# Reading the interface of a two-helix minibinder

The target is an Immunity protein 35 domain-containing protein from Corynebacterium, possibly just one domain of it: MIEGITDLRETVAAATGKRVTQFANSAYRFNNHWMIGPAENEPEGSPAYLVTPEGLCLKKTHQDSSEIDAFISHAVEITE

The starting binder has 75 residues: STTTTTTTTEELAILNSTAQEIYSDVLSQLAKLSSSKKQQQQQQKSNDEIASELFDQADRTIKAVAAELKKKKKS

Every structure and binding outcome here is a computed prediction, and none comes from an experiment.

The target's site combines strand residues (including F30, H33, L50, T52 and L56 to K60), loop residues (N31, P53 and E54) and a helical edge (S66, E67, A70, F71, S73 and H74). Binder helix 1 lays L15, A19 and Y23 across the strands and reaches the edge with L27 and L30. Binder helix 2 sets A51, S52 and F55 against target F30.

Each step mutates the parent, the best design so far. Residues belong to the binder unless marked as the target's.

## Helix 1 and the target's helical edge

Step 1 is A31I+S34N+A64D+S75Q. A31 only grazes target A70, S34 grazes target S73 and H74, and A64 and S75 have no lasting partner.

The modelled interaction gets stronger, and this design becomes the parent. I31 rests against target S66 and E67, while N34 hydrogen-bonds to target S73 and H74. D64 and Q75 stay unengaged. The longer side chains at 31 and 34 probably close a gap, though neither is tested separately here.

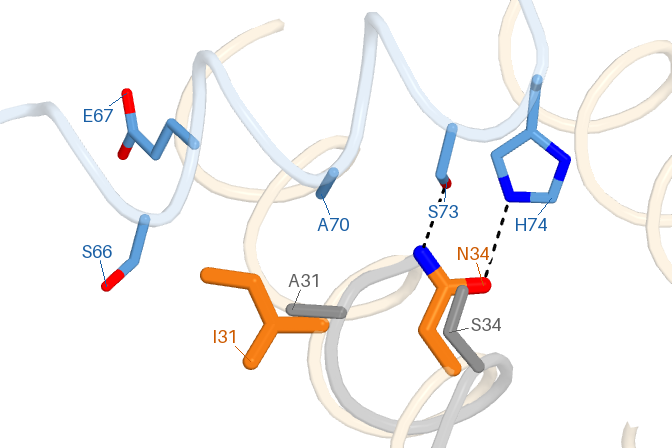
S34N and A31I, with old side chains in gray, new ones in orange, and target S66, E67, A70, S73 and H74 in blue. Only one of the repeated predictions is pictured each time, with dashes for its possible hydrogen bonds; the discussion ignores those that don't recur across predictions.

Step 2 makes T7L+L30I+K72L. Of the original residues, only L30 holds a contact, against target H74.

The predicted effect is positive, so all three mutations are kept. I30 merely brushes target A70 and H74, and L7 and L72 find no partner. Elsewhere, S24 gains a hydrogen bond to target E67, and F55 leaves target N31. A small shift in how the binder sits may help, but the contacts offer no clear cause.

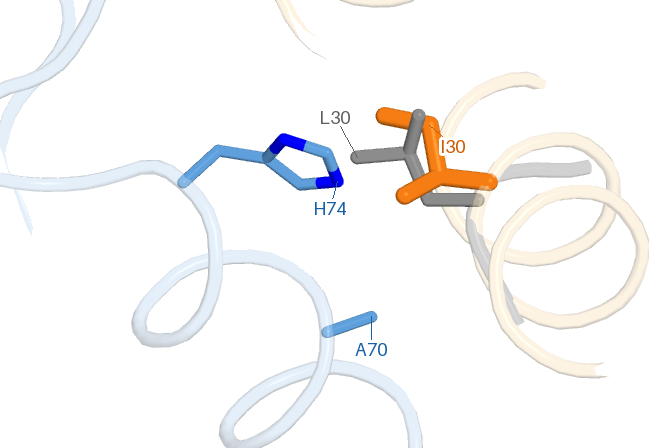
L30I beside target A70 and H74.

Step 3, N34Q, lengthens the amide side chain that hydrogen-bonds to target S73 and H74.

The modelled interaction weakens, and N34 stays. Q34 keeps those bonds, while I31 gains packing with target A70 and F55 with target N31. S52, however, loses its backbone hydrogen bond to target N31. These mixed changes settle little; perhaps the more flexible glutamine costs more to hold in place for the same bonds.

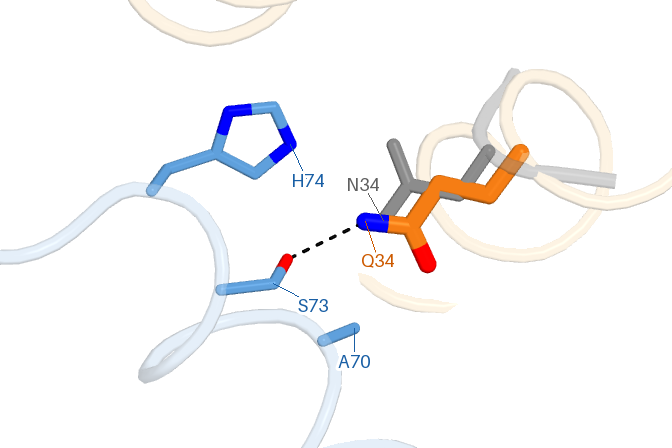
N34Q with target A70, S73 and H74.

In step 4, L33I changes the branching of a side chain with no persistent target contact.

The predicted effect is neutral, and the parent is retained. I33 is also unengaged, and added packing between I31 and target A70 brings no evident benefit.

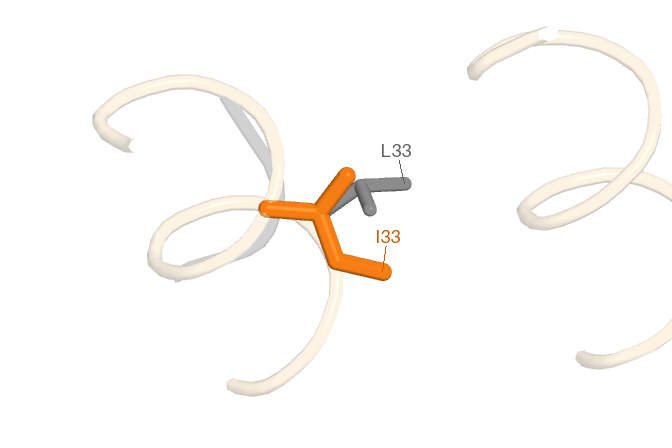
L33I, with no target residue near enough to draw.

## The target's strands and the loop beside them

Step 5, S17A, removes a hydroxyl from a helix 1 position that has no regular partner.

The modelled interaction is essentially unchanged, so S17 remains. Alanine generally favors helices more than serine does, but it adds no contact here.

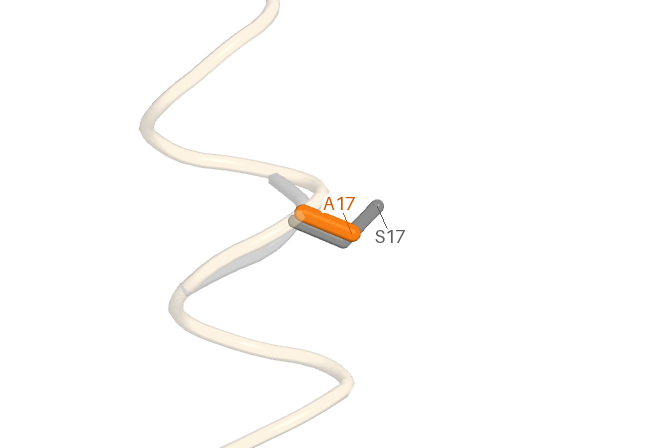
S17A, with no target residue in close range.

Step 6 combines A19W+I22L+I31A. A19 sits against target L58, I22 has no stable contact, and I31 lies on target S66 and E67.

The predicted effect is strongly negative, and the variant is dropped. It cannot be placed reliably on the target, so its contacts are unknown. Tryptophan may be too large for the space alanine occupies, and shortening I31 may give up useful packing, but these effects cannot be separated.

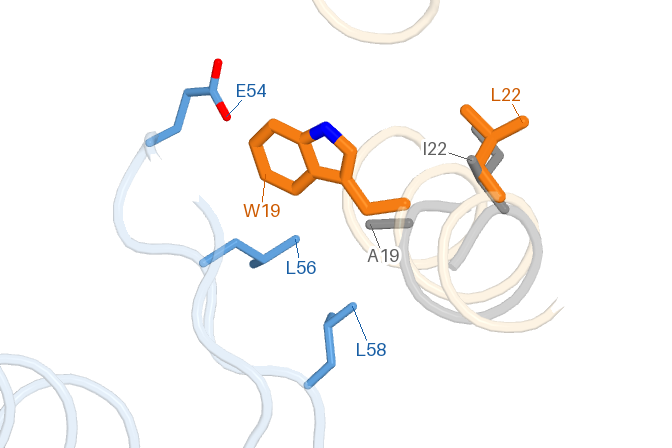
A19W and I22L near target E54, L56 and L58.

Step 7 is L15V+I62H+K63R. In the parent, L15 leans on target L56, I62 skims that same leucine, and K63 lies against target E54.

The modelled interaction becomes much weaker, and the parent stands. V15 no longer holds target L56, and S52 loses its backbone bond to target N31. There are gains too: H62 meets target T52, R63 adds a salt bridge to target E54, Q20 meets target L58, and F55 meets target N31. Losing the leucine pairing, or putting polar histidine in place of isoleucine, may outweigh them. New contacts do not guarantee a better design.

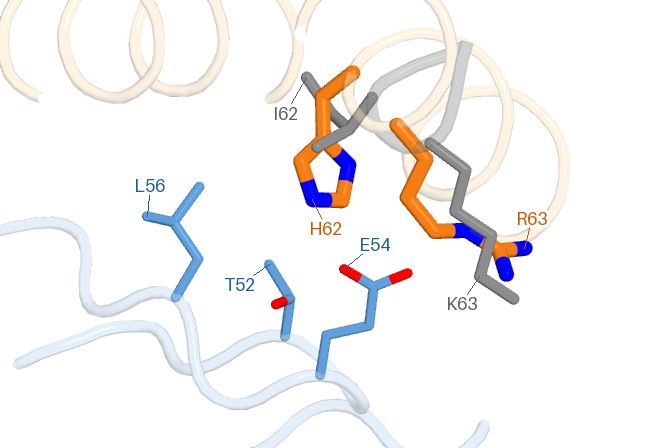
K63R and I62H with target T52, E54 and L56.

## The binder's connecting loop

Step 8, Q44N, shortens a loop residue that lightly touches target S73 and H74.

The predicted effect is positive, and N44 passes into the parent. It makes no sustained contact with the target. The gain belongs to this mutation, yet the contacts do not explain it; asparagine may simply suit the loop's shape.

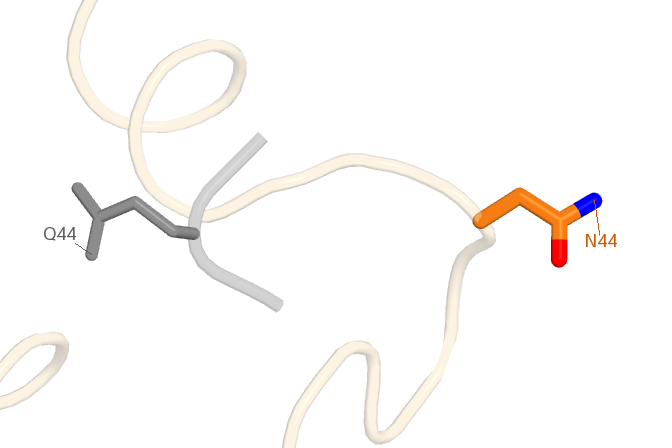
Q44N, with the old binder overlaid on the new pose and no target residue close enough to show.

Step 9 is Q42G, at a loop position without a steady partner.

The modelled interaction stays about level, and Q42 is kept. G42 is likewise unengaged, but target H33 changes partners, losing its packing and hydrogen bond with Y23 and bonding to D59 instead. D59 also moves clear of the like-charged target E54. These changes may roughly cancel.

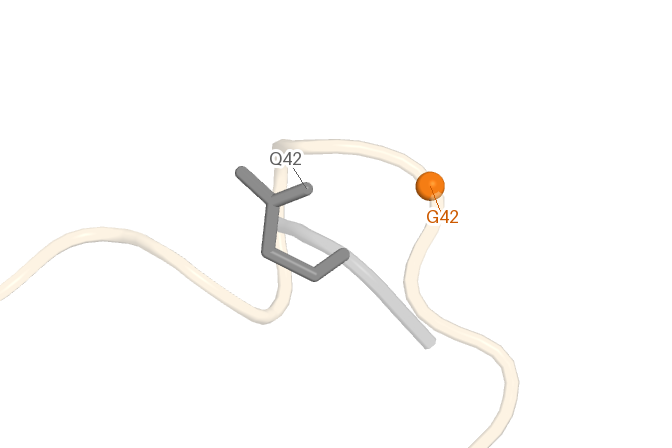
Q42G, with the old binder superimposed on the new pose and no target residue within drawing range.

## The aromatic center and its surroundings

Step 10 makes T4V+F55W+D56S+K63R. T4 grazes target E54, and F55 nestles among target F30, H33 and F71. D56 hydrogen-bonds to target N31, while K63 now both lies against target E54 and forms a salt bridge with it.

The modelled interaction gets far weaker, and nothing is carried forward. W55 keeps the phenylalanine's partners, adds target N31 and L50, and hydrogen-bonds to target H33. R63 keeps the salt bridge without the packing, S56 scarcely reaches target N31, and V4 is unengaged. S52 comes off target F30, and D59 shifts from target P53 to H33. The larger ring may displace its neighbors, though the lost bond at 56 could also matter.

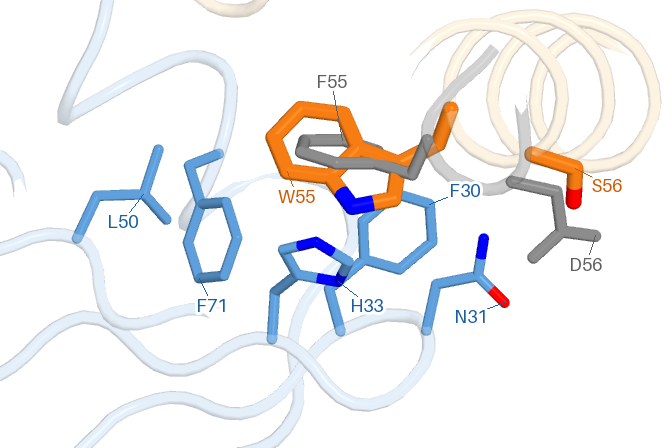
F55W and D56S among target F30, N31, H33, L50 and F71.

Step 11, K32A, removes a charge from a helix 1 position with no lasting target contact.

The predicted effect is negligible, leaving the parent as it is. A32 gains no partner, which suggests that this side chain matters little to the interface.

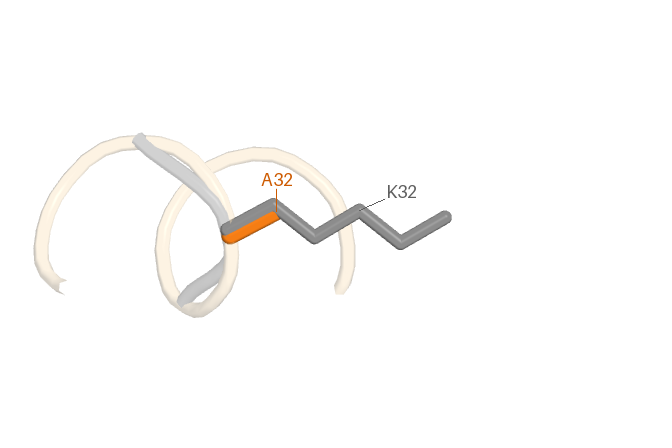
K32A, with no target residue close enough to appear.

Step 12 is Y23Q. The tyrosine lies against target H33, L50, T52 and L58, and also hydrogen-bonds to that histidine.

Here the predicted effect is negative, so Y23 stays. Q23 retains target L50 and L58 but loses target H33 and T52. D59 bonds to target H33 and moves away from target E54. Since a similar exchange at the histidine is neutral in step 9, the likelier cost is losing the ring's broad packing across the strands.

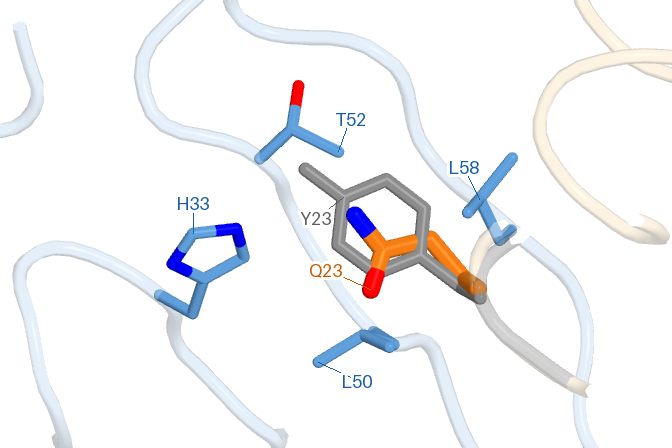
Y23Q against target H33, L50, T52 and L58.

Step 13 combines N16K+F55Q+K63E. N16 hydrogen-bonds to the backbone of target C57, F55 contacts target F30, H33 and F71, and K63 pairs with target E54.

The modelled interaction weakens sharply, and the variant is discarded. No trustworthy pose emerges, so any explanation rests on chemistry. Lysine may not reproduce the backbone bond, glutamine removes a ring from an aromatic cluster, and glutamate faces another acid. Any of these could contribute.

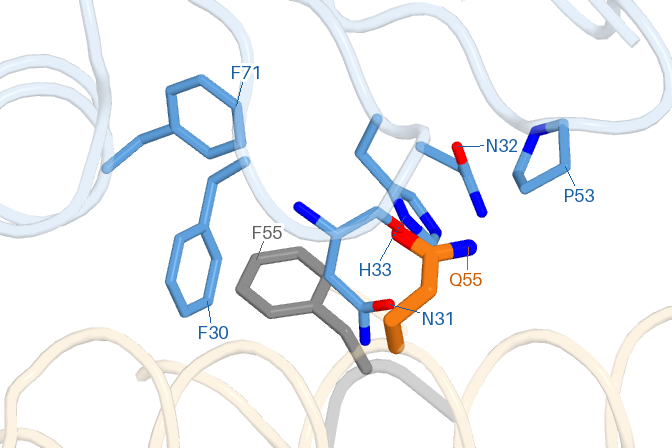
F55Q, with the variant overlaid on the parent's pose, beside target F30, N31, N32, H33, P53 and F71.

## The polar rim

Step 14 makes T4I+Q41K+Q42G. T4 just reaches target E54, while neither glutamine has a regular partner.

The predicted effect is about neutral, and the parent is unchanged. I4 settles against target E54; K41 and G42 remain unengaged. As in step 9, which shares Q42G, target H33 trades Y23 for D59 with no evident net cost.

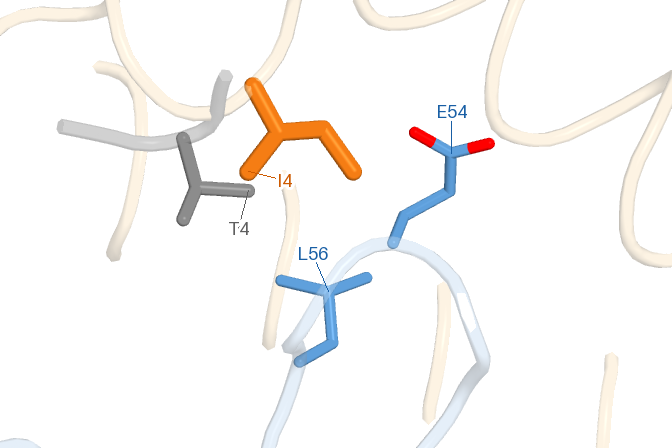
T4I beside target E54 and L56.

In step 15, K37S replaces a loop lysine that makes no stable contact.

The modelled interaction hardly changes, and K37 is retained. S37 finds no partner either. S52 loses its backbone bond to target N31, which suggests that this loss alone does not account for steps 3 and 7.

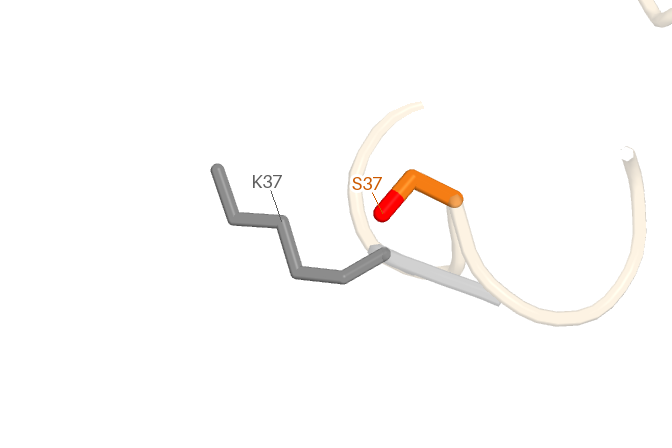
K37S, with no target residue near enough to include.

Step 16 is L15Y+N34R+D48L+D59H. L15 contacts target L56, N34 hydrogen-bonds to target S73 and H74, and D48 also bonds to target H74. D59 rests on target P53, close to the negative charge of target E54.

The predicted effect is negative, and the set is dropped. Y15 still meets target L56, and H59 replaces the like-charge pairing with a hydrogen bond to target E54. R34 and L48 trade their hydrogen bonds for packing, R34 against target S73 and L48 against target F30 and H74. Among other shifts, N16 loses its bond to target C57. The lost polar contacts plausibly outweigh the added packing, although no single mutation can be blamed.

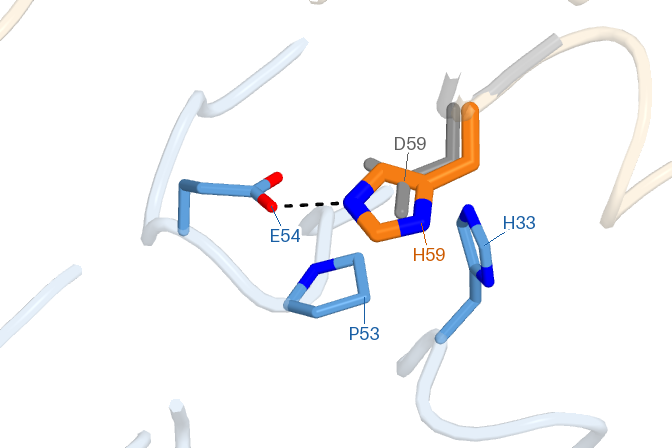
D59H with target H33, P53 and E54.

Step 17 brings T4I+D56N+A67K. T4 brushes target E54, D56 hydrogen-bonds to target N31, and A67 has no consistent contact.

The modelled interaction is about as strong as before, so the parent stays. I4 again lies against target E54, K67 is unengaged, and N56 preserves the bond to target N31. Position 56 therefore seems not to need a charge.

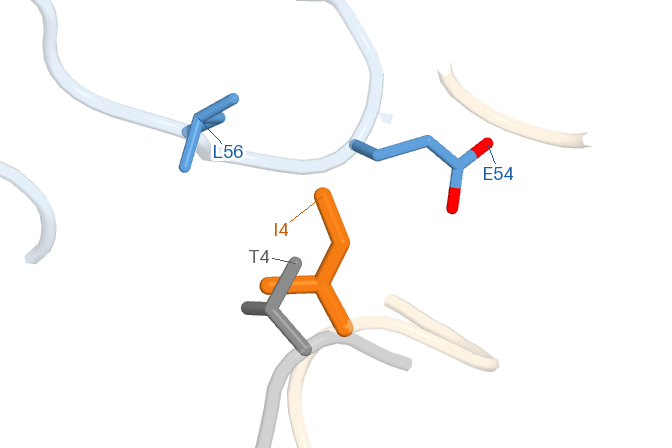
T4I near target E54 and L56.

Step 18 is N34H+S52N+K63H. N34 bonds to target S73 and H74, S52 rests on target F30 and bonds to target N31, and K63 forms its salt bridge with target E54.

There is little net predicted effect, and the mutations are not adopted. H34 keeps the bond to target H74 and leans on target A70. N52 retains target F30 and a hydrogen bond to target N31, though not the backbone one. H63 only skims target E54, while F55 gains contact with target N31. The salt bridge may be dispensable, or the other changes may compensate.

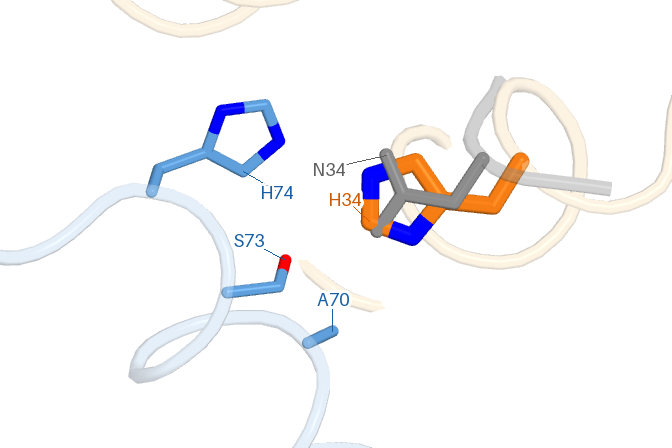
N34H beside target A70, S73 and H74.

## The whole interface

The best design is the parent established in step 8: STTTTTLTTEELAILNSTAQEIYSDVLSQIIKLNSSKKQQQQQNKSNDEIASELFDQADRTIKDVAAELKKLKKQ

It carries T7L+L30I+A31I+S34N+Q44N+A64D+K72L+S75Q. Its modelled interaction is much stronger than the starting design's, and its interface is predicted with confidence.

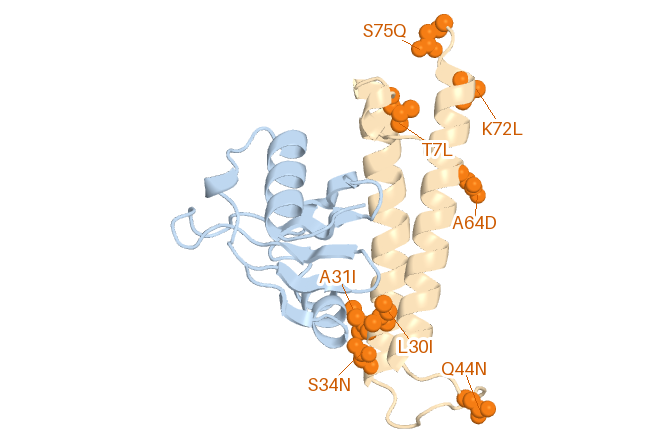
The final complex, with the target in pale blue, the binder in pale orange, and side chains changed from the start as orange spheres.

The predictions favor an aromatic center, with Y23 across the target's strands and F55 among target F30, H33 and F71. Beside it, they favor leucine at 15 against target L56 and a small residue at 19 against target L58. Only Y23 is tested alone; the other preferences are inferred from combined mutations.

At the target's helical edge, the favored design has isoleucine at 31 and hydrogen-bonding side chains at 34 and 48. Asparagine is predicted to do better than glutamine both at 34 and at loop position 44. The design also keeps N16 bonded to the backbone of target C57, and a partner for target N31 at 56, where aspartate or asparagine appears to serve.

The predictions argue against glutamine at 23 and, less directly, against tryptophan at 19 or 55, glutamine at 55, valine at 15, an acid at 63, and trading rim hydrogen bonds for bulk. They favor side chains that fit this surface over those that simply touch more of it.